Designing a minibinder against a Campylobacter type I restriction endonuclease

A phenylalanine on a strand near the end of the target chain gave this site its character, offering a binder both an aromatic ring to pack against and a backbone to hydrogen bond with. The target was a Campylobacter type I restriction endonuclease, possibly just one domain of it, and the binder had 74 residues. Every structure and binding outcome here was computed rather than measured.

Target sequence: MDEVKVKIKEIANNIEKLAASITTEEATKNAFIMPFIRALGYDVFNPLEVMPEYTQDIGTKQGERIDYAIFQNNEPVLLVECKKIGAELNAKNESQLLRYFNVSRAKFAILTNGRDYKFYTDLEEKNIMDTTPFLSF

Starting binder: QNFSLDPRIVPNFPGRMPAPIAYLIPFLYDEYSDDDDDDDEIIIAILQDILDNPQNYTPEEIRETRRELERRQQ

Here is the predicted structure of the unmutated complex.
């Protein structure tokens, strides 16, 4: 638990140093979001645990990909959608994330721009992603 | 940056919250919340939920959770 604290503080320091120089979603993912997923204790270099550019065939459109899916026991448990740093986070505009959540076994989703993190589940209607986060920071 | 947590998640997710998310919440309370007793009640409920559903977690996660729960209840 204390290791998470140290790692998250390091990410916050890196945001202060680098945010003005980072203008793309991919750079945001590399600099801030992947380190955060790793700080949670997930092996970001193992695609069986952290799968980048996640797709599924049922309930989704061709070419749609979620930025990351986190797996436990060979099941998706968490979906992560990323925006570039500085972007506004609004779950109502995230039709792709909503679509994936609503047909997935994963019960948690994260929407983030690398600085702000919003966590969603299905508190209002079972199997339907809420538009109000249950955890944000 | 505003920290917020909806306390309804505890009774709605018995044994289904991934341990890393469950462990993140106590850290966020410690970092962003004013020190008060109500925060400990939510944290204790989250940790107890893990211990009540050990089939969903690794033995290491259960041991860590038990140690943290004991620390917060002393």
């Amino acid at each position: 638990m204390d290791e998470v604290k140290v790692k998250i503080k390091e990410i916050a320091n890196n945001i202060e140093k680098l945010a003005a120089s980072i203008t793309t979603e991919e750079a945001t993912k590399n600099a801030f979001i992947m380190p955060f997923i790793r700080a949670l204790g997930y092996d970001v270099f193992n695609p069986l645990e952290v799968m980048p550019e996640y797709t599924q065939d049922i309930g989704t459109k061709q070419g749609e990909r979620i930025d990351y899916a986190i797996f436990q026991n060979n099941e998706p448990v968490l979906l992560v959608e990323c925006k570039k740093i500085g972007a506004e986070l609004n779950a109502k505009n995230e039709s792709q994330l909503l679509r994936y959540f609503n047909v997935s076994r994963a019960k948690f989703a994260i929407l983030t721009n690398g600085r702000d993190y919003k966590f969603y589940t299905d508190l209002e209607e079972k199997n339907i992603m809420d538009t109000t986060p249950f955890l944000s920071f | 940056q505003n920290f917020s947590l909806d306390p309804r998640i505890v009774p709605n997710f018995p044994g289904r919250m991934p341990a890393p998310i469950a462990y993140l919440i106590p850290f966020l309370y410690d970092e962003y919340s004013d020190d008060d007793d109500d925060d400990d009640e939510i944290i204790i409920a989250i940790l107890q939920d893990i211990l009540d559903n050990p089939q969903n977690y690794t033995p290491e996660e259960i041991r860590e959770t038990r140690r943290e729960l004991e620390r917060r209840q002393q």

The binder's opening loop ran along target Phe134, Leu135 and Ser136. Its first helix lay by target Leu123, and its second covered a hydrophobic patch beside the target's N-terminal helix. Each mutant was made from, and compared with, the best design so far.

I21Q/E31R changed two residues in the second helix: Ile21 rested on target Leu78 and Phe119, and Glu31 formed a salt bridge with target Lys9. The mutant underperformed in silico and could not be placed reliably on the target. Either an amide in a greasy patch or a positive charge facing lysine could explain that.

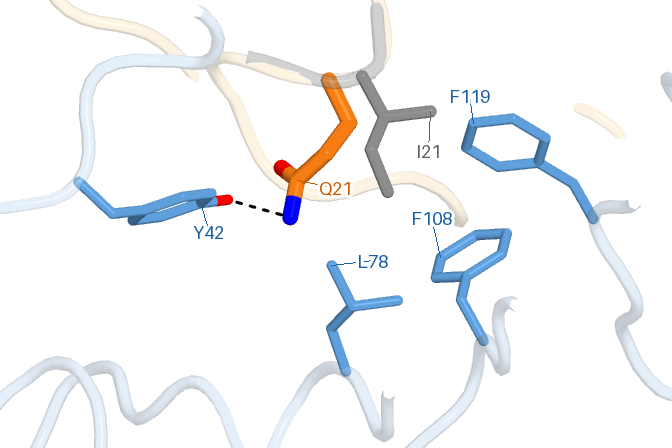
I21Q near target Tyr42, Leu78, Phe108 and Phe119, with the old side chain gray, the new one orange and target residues blue. The close-ups each come from a single predicted structure, whose polar contacts are dashed; the text follows the consensus of the predictions, so the two can differ.

In Q1Y/M17F, both loop positions, Gln1 had no lasting target contact and Met17 only grazed target Phe108. The pair was computed to be unfavorable. Tyr1 found no steady partner, while Phe17 did settle against target Phe108, so the contacts do not explain the loss.

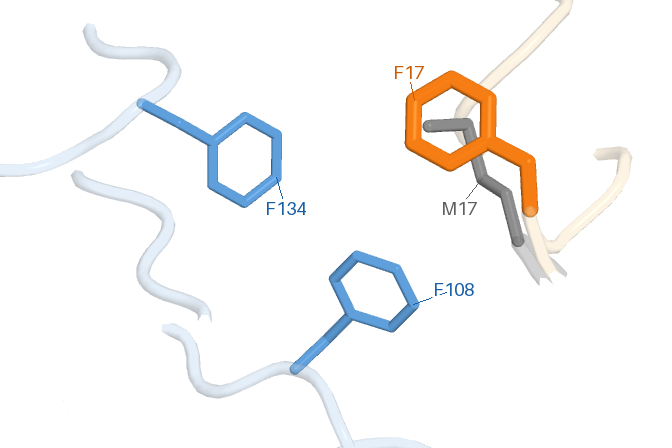
M17F beside target Phe108 and Phe134.

F13I/L28R replaced a loop phenylalanine lying against target Lys107, Phe108 and Thr121, and a second-helix leucine touching target Leu135 and Phe137. It underperformed in silico, with no dependable binding mode. Arginine probably suited that hydrophobic strand poorly, though isoleucine may have contributed.

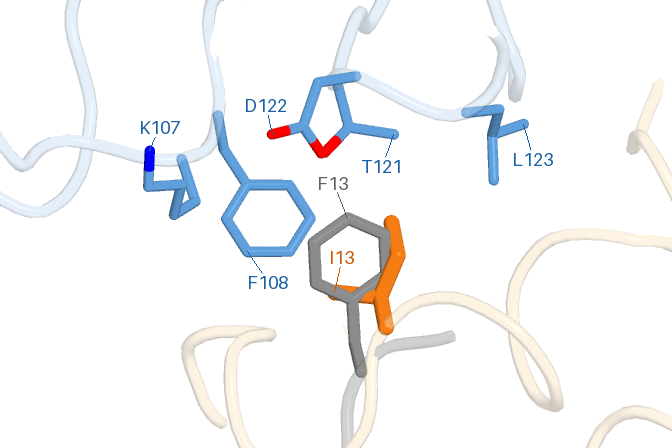
F13I among target Lys107, Phe108, Thr121 and Asp122.

Binder Asp6, in the opening loop, contacted target Leu123 and Phe134 and shared a backbone hydrogen bond with the latter, while binder Phe27 leaned on target Lys5 and Ile8. D6L/F27N was computed to be strongly unfavorable and left the placement uncertain. Asparagine likely could not replace the ring's packing, and leucine may have disturbed the loop.

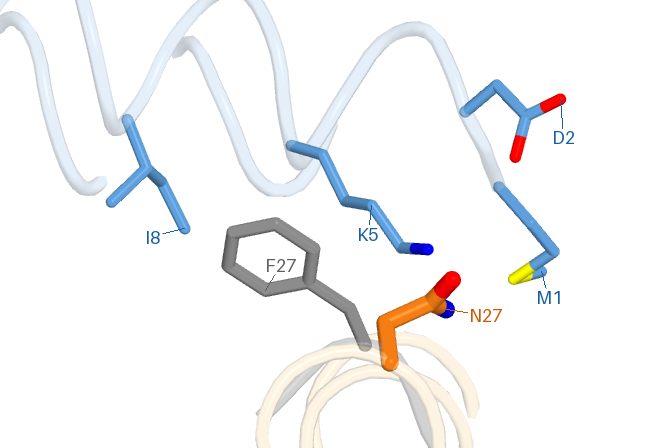
F27N facing target Met1, Asp2, Lys5 and Ile8.

N2F/F3D altered the opening loop where Asn2 brushed target Ser136 and Phe137 and Phe3 covered target Leu135. This mutant underperformed in silico, and no convincing complex emerged. A carboxylate is a poor partner for leucine, and a ring placed one position earlier apparently did not compensate.

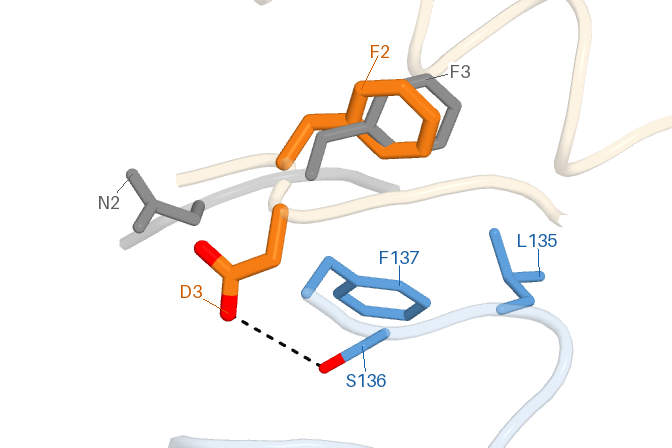
N2F and F3D along target Leu135, Ser136 and Phe137.

F13K/Y23N removed the ring against target Lys107, Phe108 and Thr121, along with a second-helix tyrosine touching target Met1. It outperformed the starting binder in silico and became the best design so far. Lys13 still lay against target Lys107 and Phe108 and added a salt bridge to target Asp122, while Asn23 stayed on target Met1. Binder Leu24 traded target Phe137 for Phe36. Lysine's long, charge-tipped chain plausibly helped, although neither mutation was tested alone.

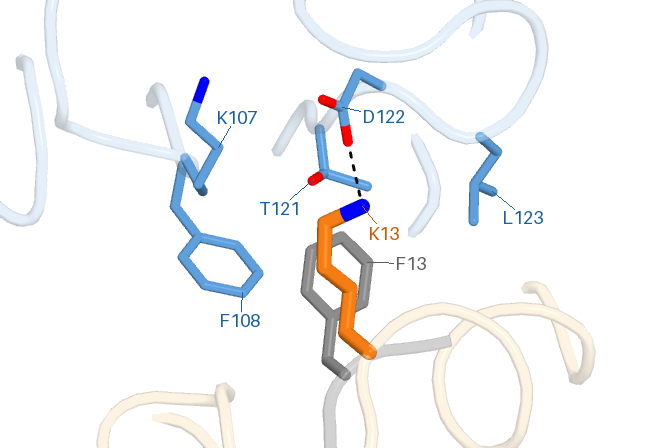
F13K with target Lys107, Phe108, Thr121 and Asp122.

S4T/R16L involved two loop residues: Ser4 hydrogen bonded with target Ser136, and Arg16 skimmed target Lys107 and Phe108. The combination was computed to be favorable and was carried forward. Thr4 kept the backbone pairing and extended the hydrogen bonding with target Ser136, and Leu16 packed against target Phe108. Threonine's preference for extended backbones may have helped, as may removing a positive charge near a target lysine.

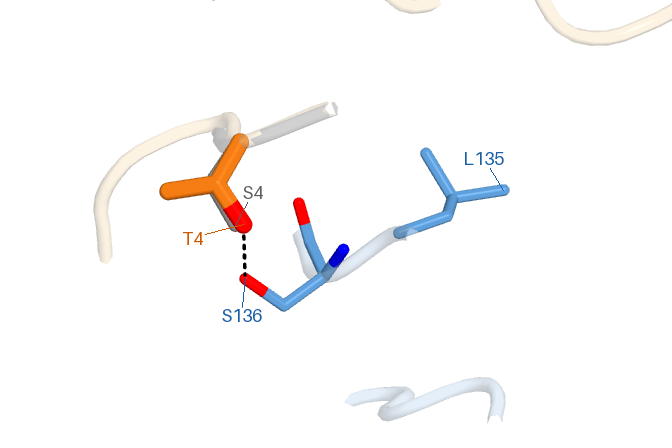
S4T next to target Leu135 and Ser136.

I9Y/P18Y put tyrosines in place of first-helix Ile9, which touched target Thr121 and Phe134, and loop Pro18, which sat on target Phe108. It underperformed badly in silico, giving no trustworthy docking. The rings may have been too bulky, or the loop may have needed proline's rigidity.

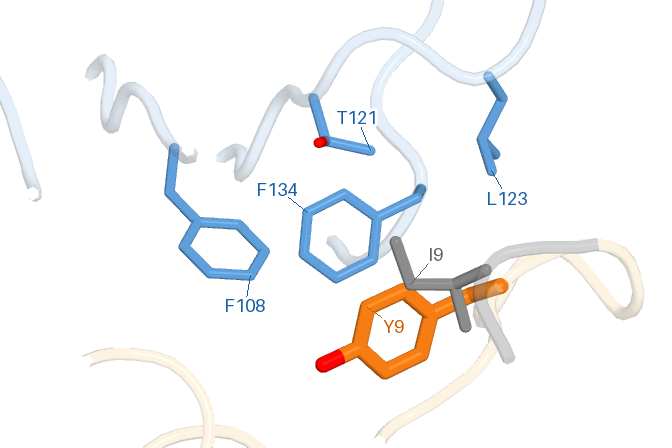
I9Y amid target Phe108, Thr121, Leu123 and Phe134.

With L16M/L28E, the residues replaced were the leucines on target Phe108 and Phe137, respectively. The result was computed to be highly unfavorable, and the binder's position was unresolved. Methionine is a mild substitute, so suspicion falls on the charge at binder position 28, echoing the earlier arginine there.

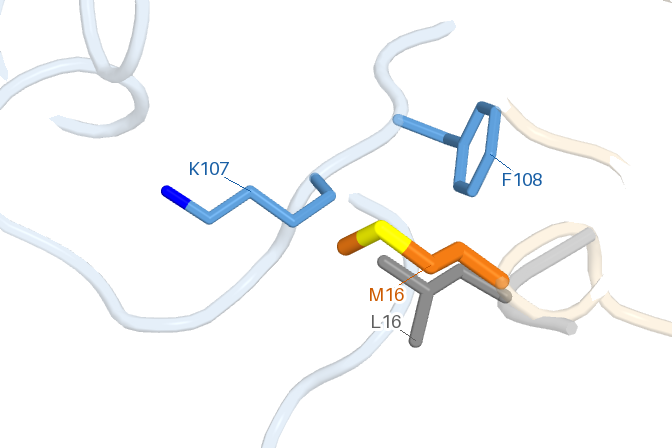
L16M by target Lys107 and Phe108.

F27W/E68Y enlarged the second-helix ring lying across target Lys5, Ile8 and Lys9, and replaced a fourth-helix glutamate that just reached target Met1. The mutant underperformed in silico. Trp27 kept those partners and added target Met1, which Tyr68 also engaged through packing and a hydrogen bond to its backbone. Binder Lys13 lost target Lys107, but the contacts offer no clear explanation.

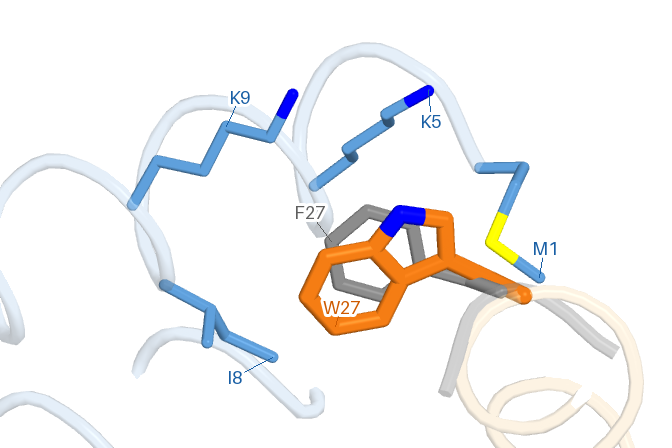
F27W against target Met1, Lys5, Ile8 and Lys9.

Binder Phe3 covered target Leu135, and binder Ile9 met target Thr121 and Phe134. Mutating both, as F3Y/I9E, was computed to be very unfavorable and produced no reliable arrangement. Burying glutamate against an aromatic ring seems a likelier cause than the added hydroxyl.

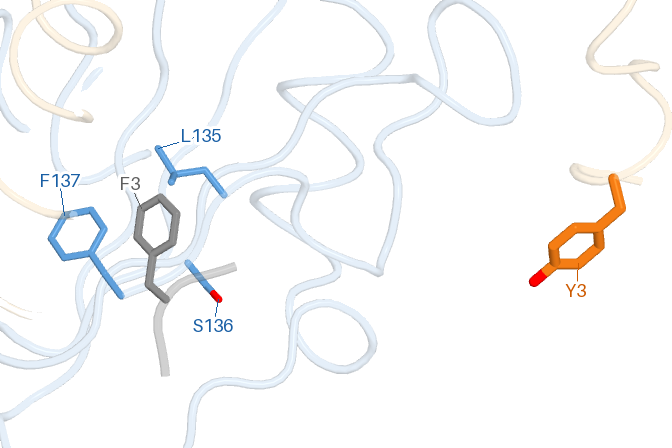
F3Y, laid onto the earlier design's pose, near target Leu135, Ser136 and Phe137.

E31L/E61R replaced the glutamate paired with target Lys9 and a fourth-helix glutamate in marginal contact with target Gln72. It underperformed by a wide margin in silico. Neither new side chain held a target contact, and binder Thr4 lost some hydrogen bonding to target Ser136. The missing salt bridge was a plausible cause.

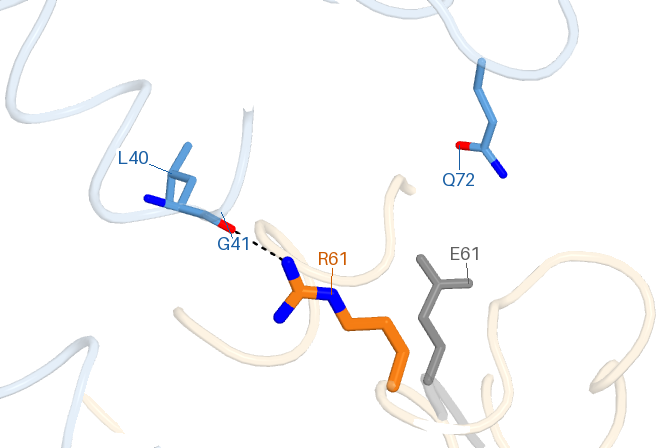
E61R with target Leu40, Gly41 and Gln72.

In M17Q/I21V, the old methionine lightly touched target Phe108 and Phe134, and the old isoleucine pressed on target Phe119. The change was computed to be strongly unfavorable. The binder adopted a different pose, with Val21 on target Phe108 and Gln17 lacking a steady partner. Less hydrophobic bulk here may have undermined the original fit.

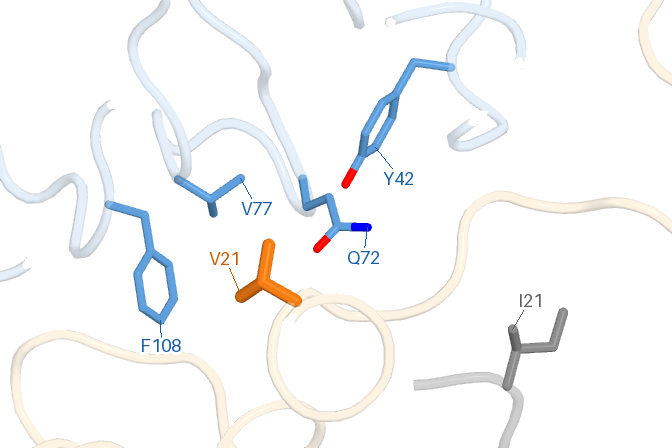
I21V, with the old binder laid onto the new pose, near target Tyr42, Gln72, Val77 and Phe108.

L5A/E31Q shortened the loop leucine on target Leu135 and neutralized the partner of target Lys9. In silico, it greatly underperformed. Ala5 hardly reached target Phe134 and Leu135, Gln31 only brushed target Lys5 and Lys9, and binder Thr4 again lost hydrogen bonding. Glutamine is about glutamate's size, which suggests that the charge mattered, though the lost leucine could share the blame.

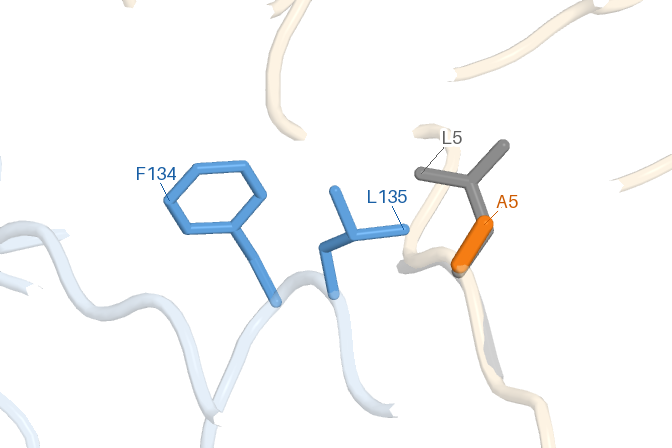
L5A alongside target Phe134 and Leu135.

I9V/L24I changed the first-helix isoleucine on target Thr121 and Phe134 and the second-helix leucine on target Phe36 and Leu40. This pair was computed to be favorable, and both mutations were kept. Val9 retained only target Phe134, and Ile24 only target Leu40, so added contacts cannot explain the gain. The new shapes may simply have fitted with less strain.

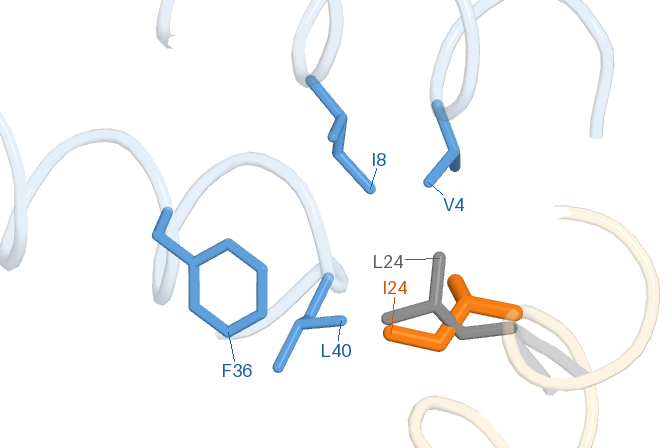
L24I among target Val4, Ile8, Phe36 and Leu40.

K13R/L28A exchanged the lysine spanning target Lys107, Phe108 and Asp122 and trimmed the leucine on target Phe137. It underperformed the best design so far in silico. Arg13 kept the salt bridge but brought its charge close to target Lys107, and both it and binder Leu16 lost target Phe108. Ala28 still reached target Phe137. Repulsion or thinner packing could have been responsible.

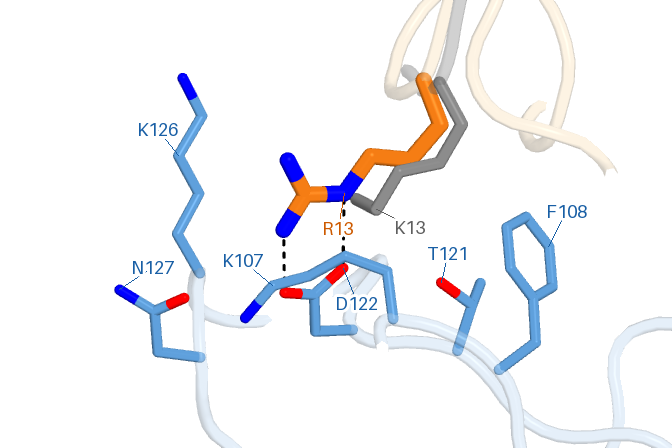
K13R near target Lys107, Phe108, Thr121 and Asp122.

Binder Met17 now rested on target Phe134, and binder Asn23 on target Met1. M17I/N23Y, which restored the original tyrosine, outperformed the best design so far in silico and replaced it. Ile17 packed against target Phe108, while Tyr23 lay on target Asp2 and Val4 and hydrogen bonded to the aspartate. Binder Ile24 gained target Val4, and binder Lys13 traded target Lys107 and Phe108 for Thr121. Both removing and restoring Tyr23 had accompanied gains, so its value may have depended on its surroundings, or the partner mutations did the work.

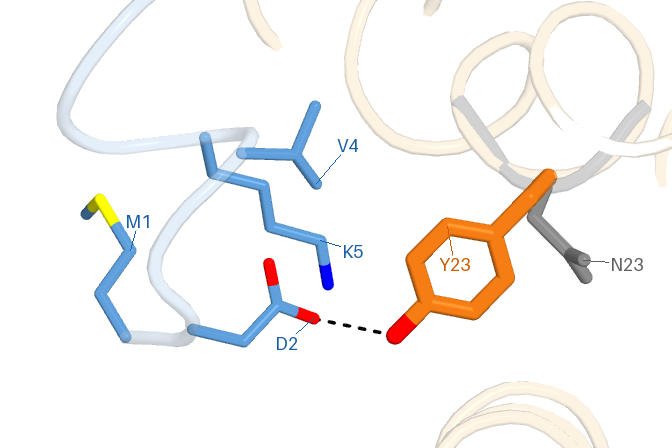
N23Y facing target Met1, Asp2, Val4 and Lys5.

R8K/Y23F changed first-helix Arg8, which lay on target Leu123 and formed a salt bridge with target Glu124, and took the hydroxyl off the tyrosine bonded to target Asp2. It was computed to be highly unfavorable. The binder shifted, leaving Lys8 scarcely touching target Leu123 and Phe23 on target Met1, and binder Thr4 lost its backbone pairing with target Ser136. Either lost side-chain interaction may have helped hold the binder in register.

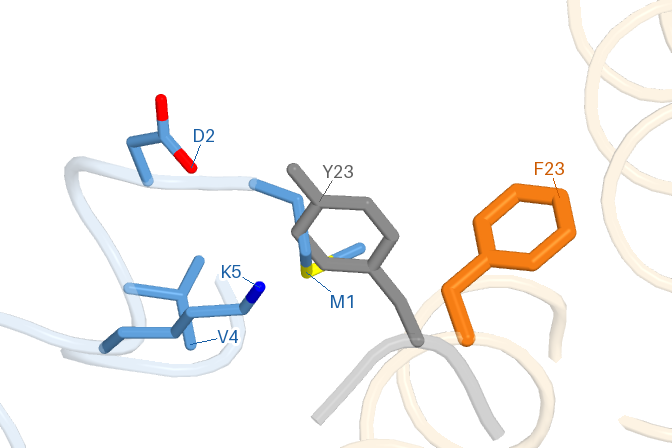
Y23F beside target Met1, Asp2, Val4 and Lys5.

The overall best design was the one produced by M17I/N23Y, which differed from the start by S4T/I9V/F13K/R16L/M17I/L24I. It far outperformed the starting binder in silico, and its interface was predicted with confidence.

Final binder: QNFTLDPRVVPNKPGLIPAPIAYIIPFLYDEYSDDDDDDDEIIIAILQDILDNPQNYTPEEIRETRRELERRQQ

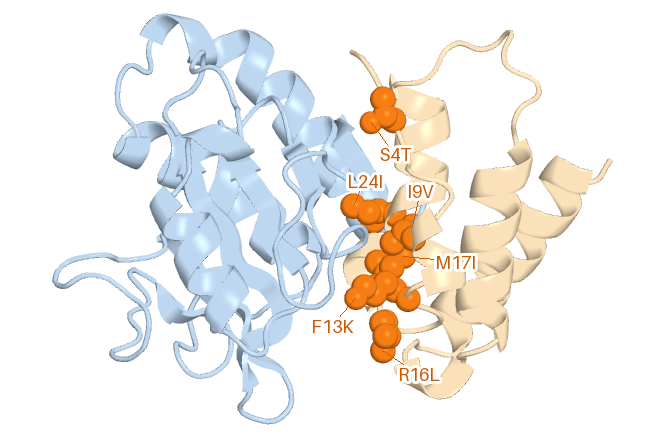
The whole final complex, with the target pale blue, the binder pale orange and side chains that differ from the start as orange spheres.

The predictions favored a binder that followed the target's terminal strand, with binder Thr4 and Asp6 pairing backbone to backbone with target Ser136 and Phe134, and hydrophobic binder Phe3, Leu5 and a compact Val9 covering that strand's side chains. Nonpolar residues also suited the middle of the site: binder Ile17 and Pro18 on target Phe108, binder Pro20 and Ile24 on target Leu40, binder Ile21 on target Leu78 and Phe119, binder Phe27 on target Ile8, and binder Leu28 on target Phe137.

Around that core, the favored design matched binder Arg8 to target Glu124, binder Lys13 to target Asp122, binder Glu31 to target Lys9 and binder Tyr23 to target Asp2. The predictions argued against charges at binder positions 3, 9 and 28, amides at 21 and 27, bigger rings at 9, 17, 18 and 27, shorter side chains at 5, 21 and 28, and giving up the acid at 31. Because mutations came in pairs, each of these single-position preferences remains an inference.